Interviewer: The target is a DUF3892 domain-containing protein, with this sequence: MALFFIEAVRFDDSGQRIAKVRWGKSKGGQVMPPAMVDDPQEADVQAVLDTIANGDEVLPKFNSENGIILGEKVVGIQYEDGVHGLSTASNGDPGHRLSDLPSF

The starting binder has this sequence: SRERFDQITYFISYFKRLVRKDPKEGMAIGAKGFKEFFAELSPDEQAMFERLYLEAKAELAAEA

Predicted starting complex, target first:
């Protein structure tokens, strides 16, 4: 099981759905910041969904003047029109959800 | 240094996630990690880290 960090998101034309992410794979998960495999890469939603389906964990990572803050795990969702998307697991951490990451 | 600040805040954020997922295991992992990382820090960094760690533990206890 690997740990991925999403650092930025790109919304679709409607501004309501995440279309792409910028993320990186860590070399290992632990309480200390892990080394990263490569520089952050752009990925589409399906790549993130495939990673989650493989049993890997994906977290929003906020880098702010207040330091590093990790959001709740990223999960797959399905919209009413059948399109698959990404969200943060719902447990009430406003300001640190996937949609709160910087846009690119 | 900014790097140490980022490491400390990352630790705290990840520690809270571990405890919320599995309180007993999360606390054990956190205590071990705290001891190991604390030893690498300057006195000022140690003071800040310990304060944030204690605050996180208090936050988690209030949620229990």

Designer: Every structure and outcome here is a computed prediction, with no binding measurements behind it.

Interviewer: Would F11I in the binder tighten or loosen its predicted grip on the target?

Designer: Loosen it, by a lot. In the starting design, our baseline, F11 sits on the first helix and rests against target V31 and M32. Isoleucine touches target P33 instead, and binder Y10 loses target P34. A short, branched side chain probably cannot cover this loop as a flat ring does. We keep F11.

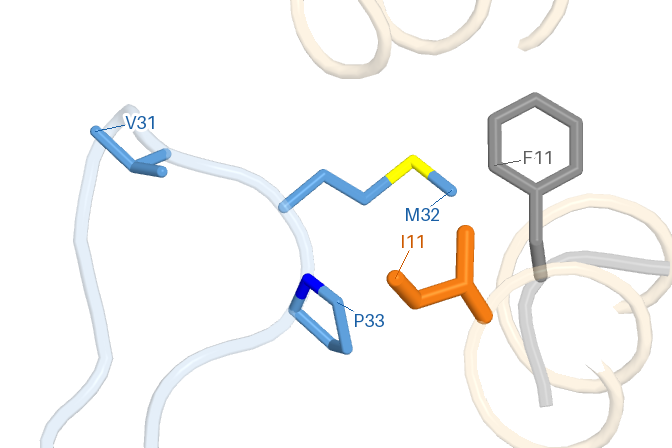
F11I beside target V31, M32 and P33, with the old side chain gray, the new one orange and target residues blue. These views use one predicted model apiece and draw its polar contacts as dashes; some don't hold up in repeat predictions, and the text doesn't count them.

Interviewer: If R2F+Y10A+F11Y were the only difference from the baseline, would predicted binding remain the same?

Designer: No, it would decrease. Binder position 2 loses its hydrogen bond to the backbone of target S64. Binder Y10 spreads across target F5, V31 through P34, I68 and L70, whereas alanine reaches only I68. Binder Y11 meets target M32 and P33, and the salt bridge from binder K21 to target E57 disappears. Shrinking position 10 plausibly hurts, but the changes cannot be separated, and none is kept.

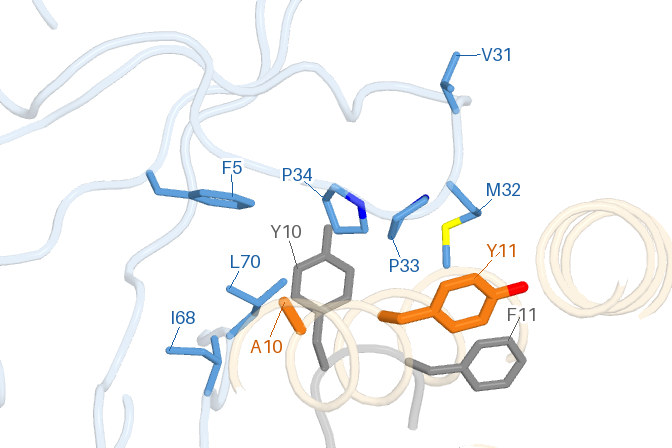
Y10A+F11Y with target F5, V31 through P34, I68 and L70.

Interviewer: Tell me whether F11W leaves predicted binding better or worse than the baseline.

Designer: Neither; it looks about equal. Tryptophan keeps target M32 and trades V31 for P33. Binder F15 and L18 also reach target M32, while binder Y10 loses target P34. The gains and losses may cancel, and the baseline stands.

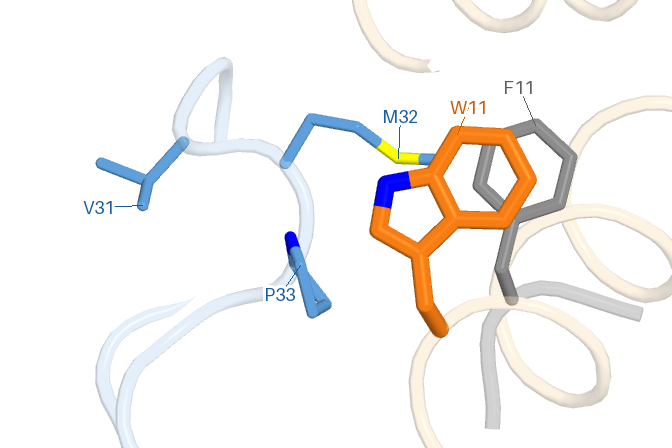
F11W next to target V31, M32 and P33.

Interviewer: Explain what G33Q does to binding.

Designer: It is predicted to impair it. G33, on the binder's second helix, only grazes target V31. Glutamine lies against target M32 and hydrogen-bonds to its backbone, and binder Y14 gains target L3. Those added contacts don't explain the decline. Glycine stays.

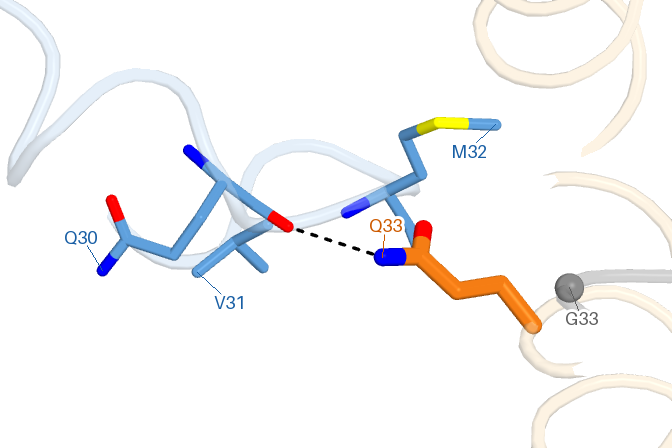
G33Q with target Q30, V31 and M32.

Interviewer: Suppose R2I+T9V+F37I were present. Would this become a poorer binder?

Designer: Yes, a far poorer one in the prediction, with no reliable placement on the target. In the baseline, binder R2 and T9 hydrogen-bond to the target backbone at S64 and I68, and binder F37 leans on target M32. Valine resembles threonine in shape but lacks its hydroxyl, so lost hydrogen bonding may contribute, though no change is isolated. We drop them all.

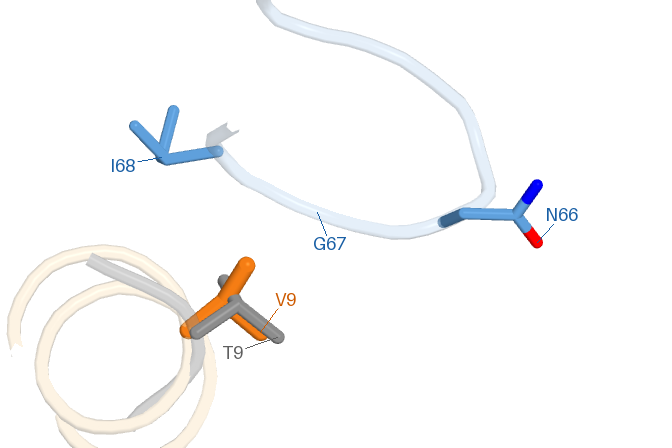
T9V near target N66, G67 and I68, with the mutant overlaid on the baseline's pose.

Interviewer: Would F11L tighten or loosen the modelled grip?

Designer: Loosen it greatly. Leucine holds on to target M32 but gives up V31. With isoleucine also faring badly and tryptophan tolerated, I infer that this spot favors an aromatic ring over a merely hydrophobic side chain. F11 remains.

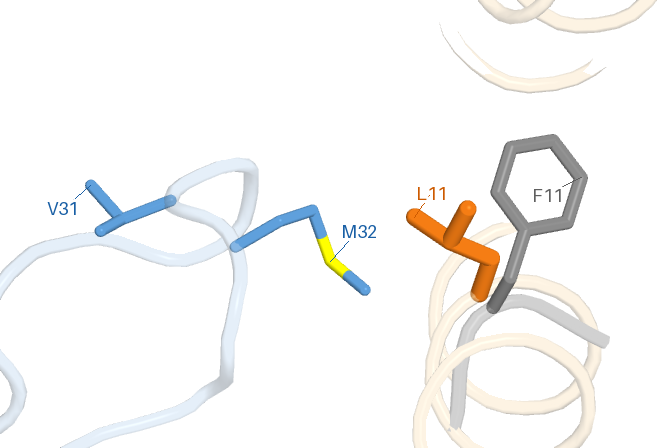
F11L alongside target V31 and M32.

Interviewer: If Q7A were the only difference, would binding remain the same?

Designer: No, it is expected to decrease. Both glutamine and alanine at this first-helix position touch target P33, so the contacts offer no clear reason. The longer side chain may cover more of the proline. We retain Q7.

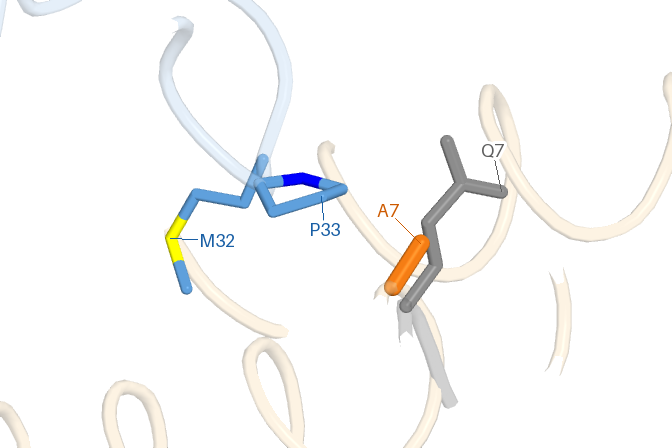
Q7A with target M32 and P33.

Interviewer: Tell me whether D6A+F11Y+S13A leaves binding better or worse.

Designer: Much worse, as computed, and the binder finds no dependable position. In the baseline, binder D6 touches target I68, while binder S13 sits against target L70 and hydrogen-bonds to its backbone. The alanines may weaken the hold on that strand, but the added hydroxyl at binder position 11 could matter too. Nothing carries forward.

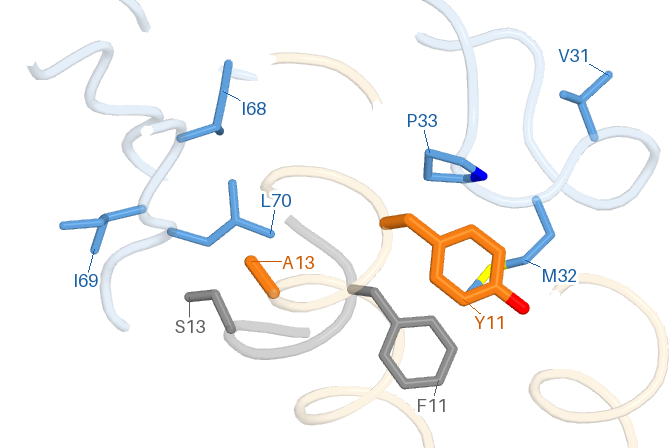
S13A+F11Y with target V31 through P33 and I68 through L70.

Interviewer: Explain what R17Y does to binding.

Designer: It enhances predicted binding. On the first helix, R17 forms a salt bridge with target E57 and touches target L59. Tyrosine hydrogen-bonds to E57, keeps L59 and adds target L3. Its ring seems suited to these strand leucines, with the hydroxyl still serving the glutamate. Binder S13 and Y14 gain target I69 and L3 respectively, and binder Y10 trades packing against target P34 and L70 for K61. This mutant becomes the baseline.

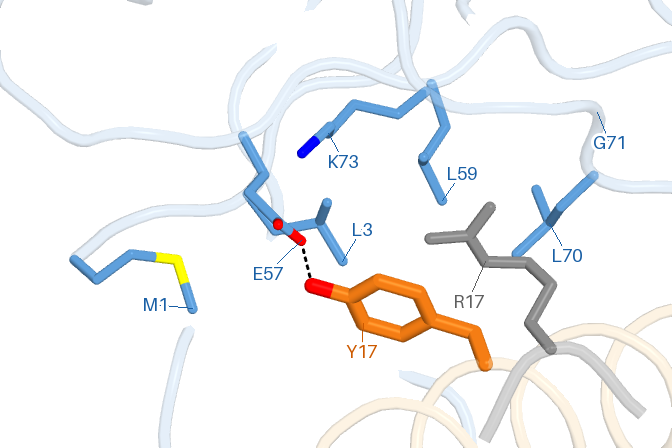
R17Y among target residues including L3, E57 and L59.

Interviewer: Suppose R2V+Y10D+F11W were added. Would this become a poorer binder?

Designer: Yes, it is predicted to be far poorer, with no trustworthy bound arrangement. Valine cannot make the side-chain hydrogen bond from binder R2 to target S64. Aspartate puts a charge where binder Y10 meets target F5, P33 and I68, which is probably costly even with target K61 nearby. Each change's share is unknown, and all are discarded.

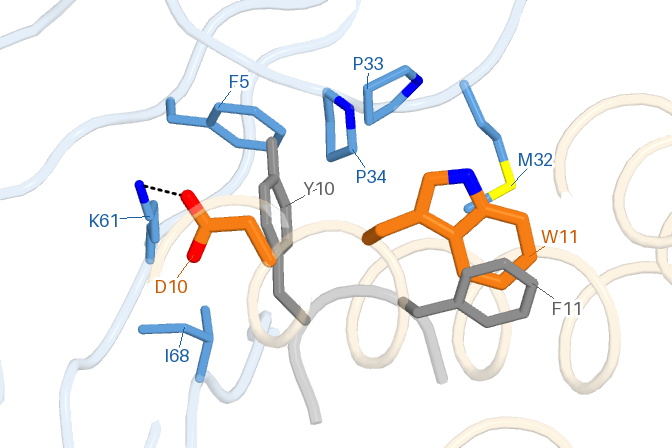
Y10D+F11W with target F5, M32, P33, P34, K61 and I68.

Interviewer: Would A47K tighten or loosen the predicted grip?

Designer: Neither, likely. Position 47 is on the binder's third helix, and neither alanine nor lysine makes lasting contact with the target, which presumably makes the added charge unimportant. A47 stays.

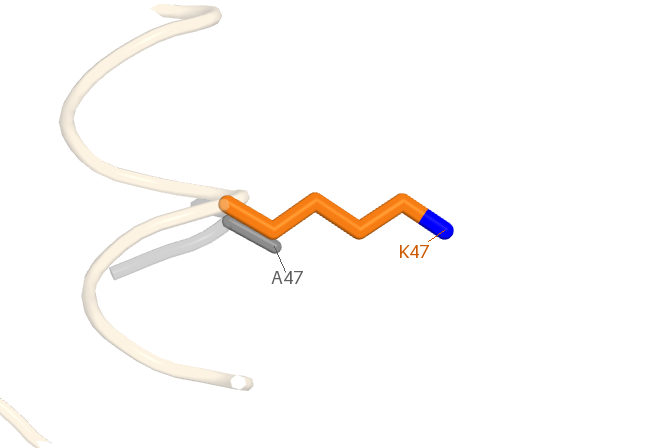
A47K, with no target residue close enough to draw.

Interviewer: If R2H+F5T+Y10W were the only difference from the baseline, would binding remain the same?

Designer: No, computed binding would fall sharply. Binder position 2 lets go of target S64, and binder position 5 of target N66 and G67. Tryptophan touches target P33, P34, M36, K61 and I68, but lacks the tyrosine's contact with target F5 and its hydrogen bond to the P34 backbone. Binder F11 and Y14 also lose target P33. The bigger ring apparently doesn't offset these losses, and the baseline holds.

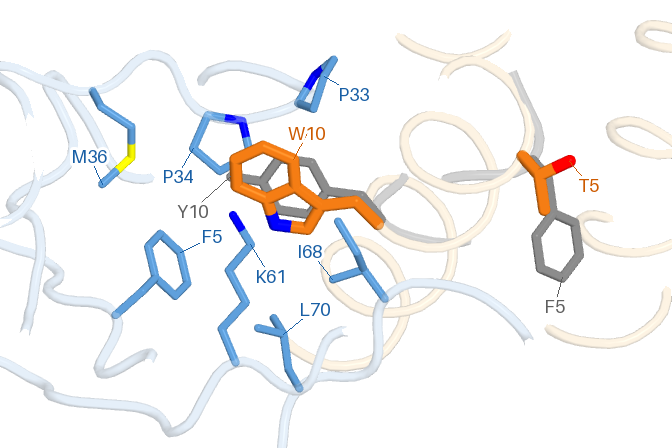
Y10W+F5T with target residues including F5, P33, P34, M36 and I68.

Interviewer: Tell me whether Y10L leaves binding better or worse.

Designer: Neither; predicted binding looks about equal. Leucine gives up target F5, P33, K61 and the backbone hydrogen bond, and nestles against target P34, I68 and L70. Nearby contacts shuffle, with binder Y14 gaining target L59 and binder Y17 losing target L3. Hydrophobic bulk without a ring seems sufficient here, but the baseline is unchanged.

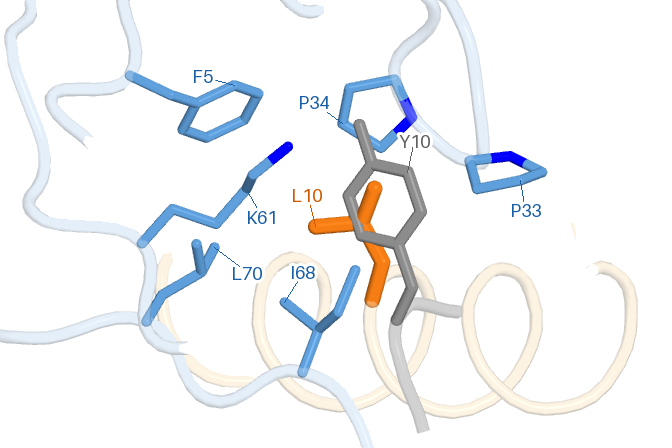
Y10L amid target F5, P33, P34, K61, I68 and L70.

Interviewer: Explain what E3Y+F5L+Y10L does to binding.

Designer: It enhances binding in the prediction. Binder E3 has no stable partner on the target, whereas tyrosine lies against target M36, which binder D6 and Q7 now reach too. Binder L5 keeps target G67 but not N66, and binder L10 contacts target F5, P34, I68 and L70. Aromatic rings pair well with methionine, so E3Y is a plausible contributor. Still, with Y10L about neutral alone, the gain could come from either other change or from the combination. This is the new baseline.

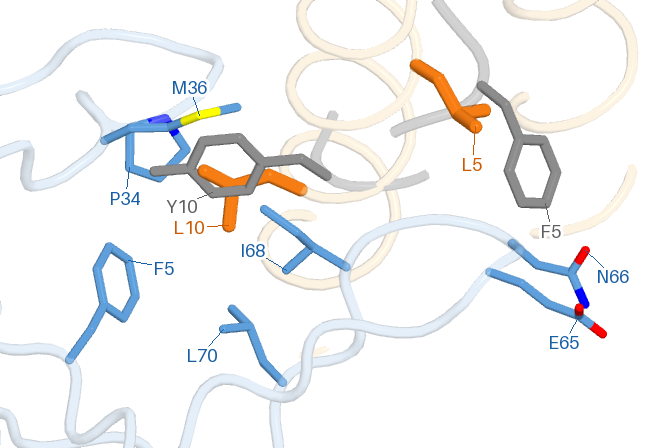
Y10L+F5L with target residues including F5, P34, M36, N66, I68 and L70.

Interviewer: Suppose Y14F were present. Would this become a poorer binder?

Designer: Yes, a poorer one as modelled. Either ring at this first-helix position touches target L3, M32, P34, L59 and L70. Yet binder Y3, D6 and Q7 all lose target M36, while binder I29 gains target Q30. Removing the hydroxyl may shift how the helix sits, though the local contacts don't show why. We keep Y14.

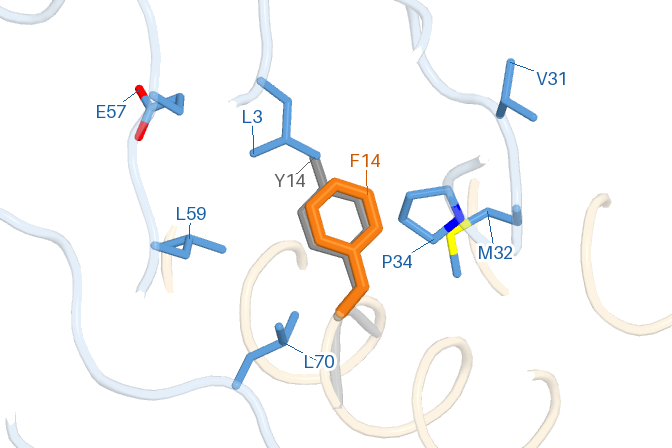
Y14F with target residues including L3, M32, P34, L59 and L70.

Interviewer: Would F11W+L18F+I29V tighten or loosen the computed grip?

Designer: Loosen it severely. Tryptophan keeps the baseline's contacts with target M32 and P33, and valine on the second helix still meets M32. Binder position 18 goes from brushing target M32 to brushing target G29. Binder Y14 gains a hydrogen bond to the backbone of that glycine, but binder Y3, D6 and Q7 again lose target M36. Extra bulk may tilt the first helix. None of these changes is adopted.

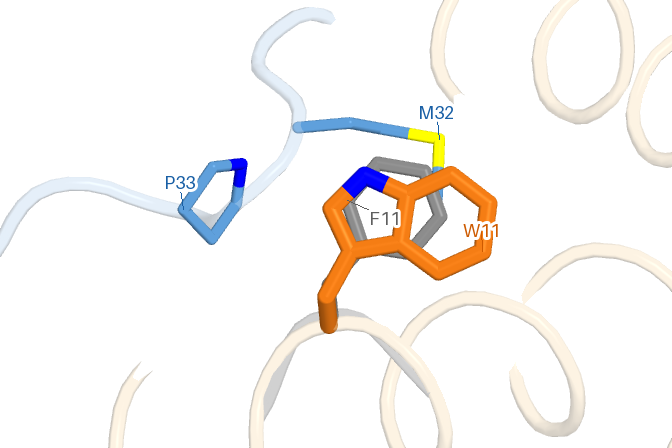
F11W beside target M32 and P33.

Interviewer: If G33A were the only difference, would predicted binding remain the same?

Designer: Yes, about the same. Alanine rests on target M32, which glycine only skims, while binder I29 loses its contact with that methionine. It looks like an even exchange, so G33 remains.

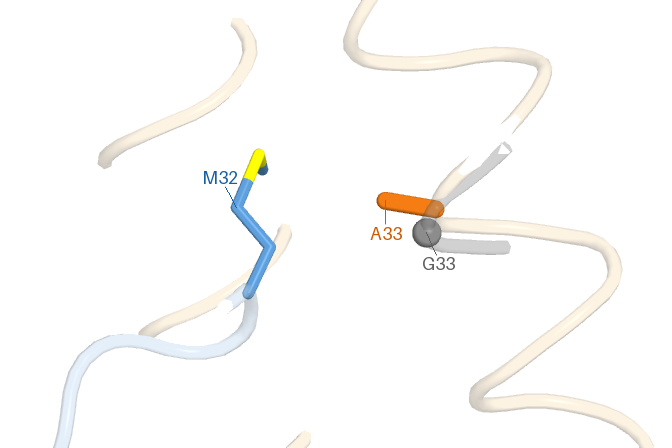
G33A next to target M32.

Interviewer: Tell me whether F11W alone leaves binding better or worse than the current baseline.

Designer: Worse, by the prediction. Both rings contact target M32 and P33. Binder L10 gains target M36, and binder I29 loses target M32. The same change is about neutral in the starting design, so the revised interface may accommodate the larger ring less easily. F11 stays.

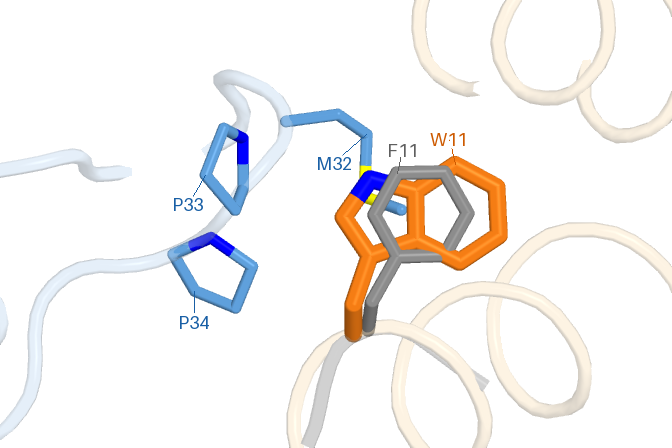
F11W with target M32, P33 and P34.

Interviewer: Which design comes out best overall?

Designer: The one carrying E3Y+F5L+Y10L+R17Y. It is predicted to bind far better than the start, with a confidently modelled interface. Its sequence is: SRYRLDQITLFISYFKYLVRKDPKEGMAIGAKGFKEFFAELSPDEQAMFERLYLEAKAELAAEA

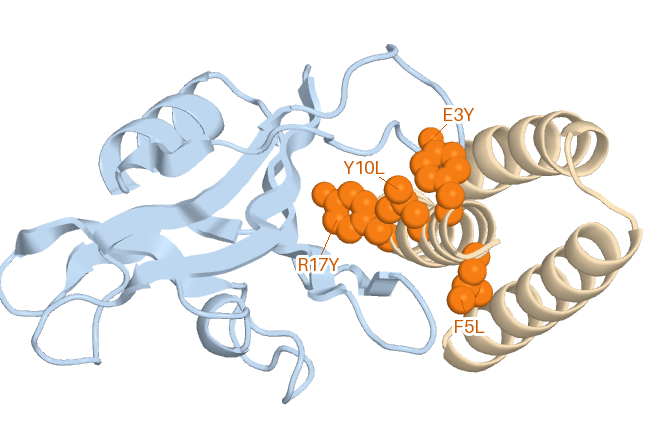
The whole final complex, with the target pale blue, the binder pale orange and the side chains of E3Y+F5L+Y10L+R17Y as orange spheres.

Interviewer: What does this target want from a binder?

Designer: The predictions favor a helix that covers the target's hydrophobic strand residues and its loop from M32 to M36. At the center, binder position 10 suits leucine or tyrosine, position 11 phenylalanine against target M32 and P33, and position 14 tyrosine. Tyrosine at binder position 17 combines hydrophobic contact with a hydrogen bond to target E57. Binder Y3, in company with L5 and L10, extends the interface to target M36.

Around that center, the favored design keeps binder R2, T9 and S13 for hydrogen bonds to the target backbone and K21 for a salt bridge to target E57, though none is changed on its own. Binder I29 and F37 support the target loop from the second helix.

The predictions argue against isoleucine or leucine at binder position 11, tryptophan there in the final design, alanine at 7, phenylalanine at 14 and glutamine at 33. Alanine, aspartate and tryptophan at 10 also look unfavorable, although that evidence comes only from combined changes.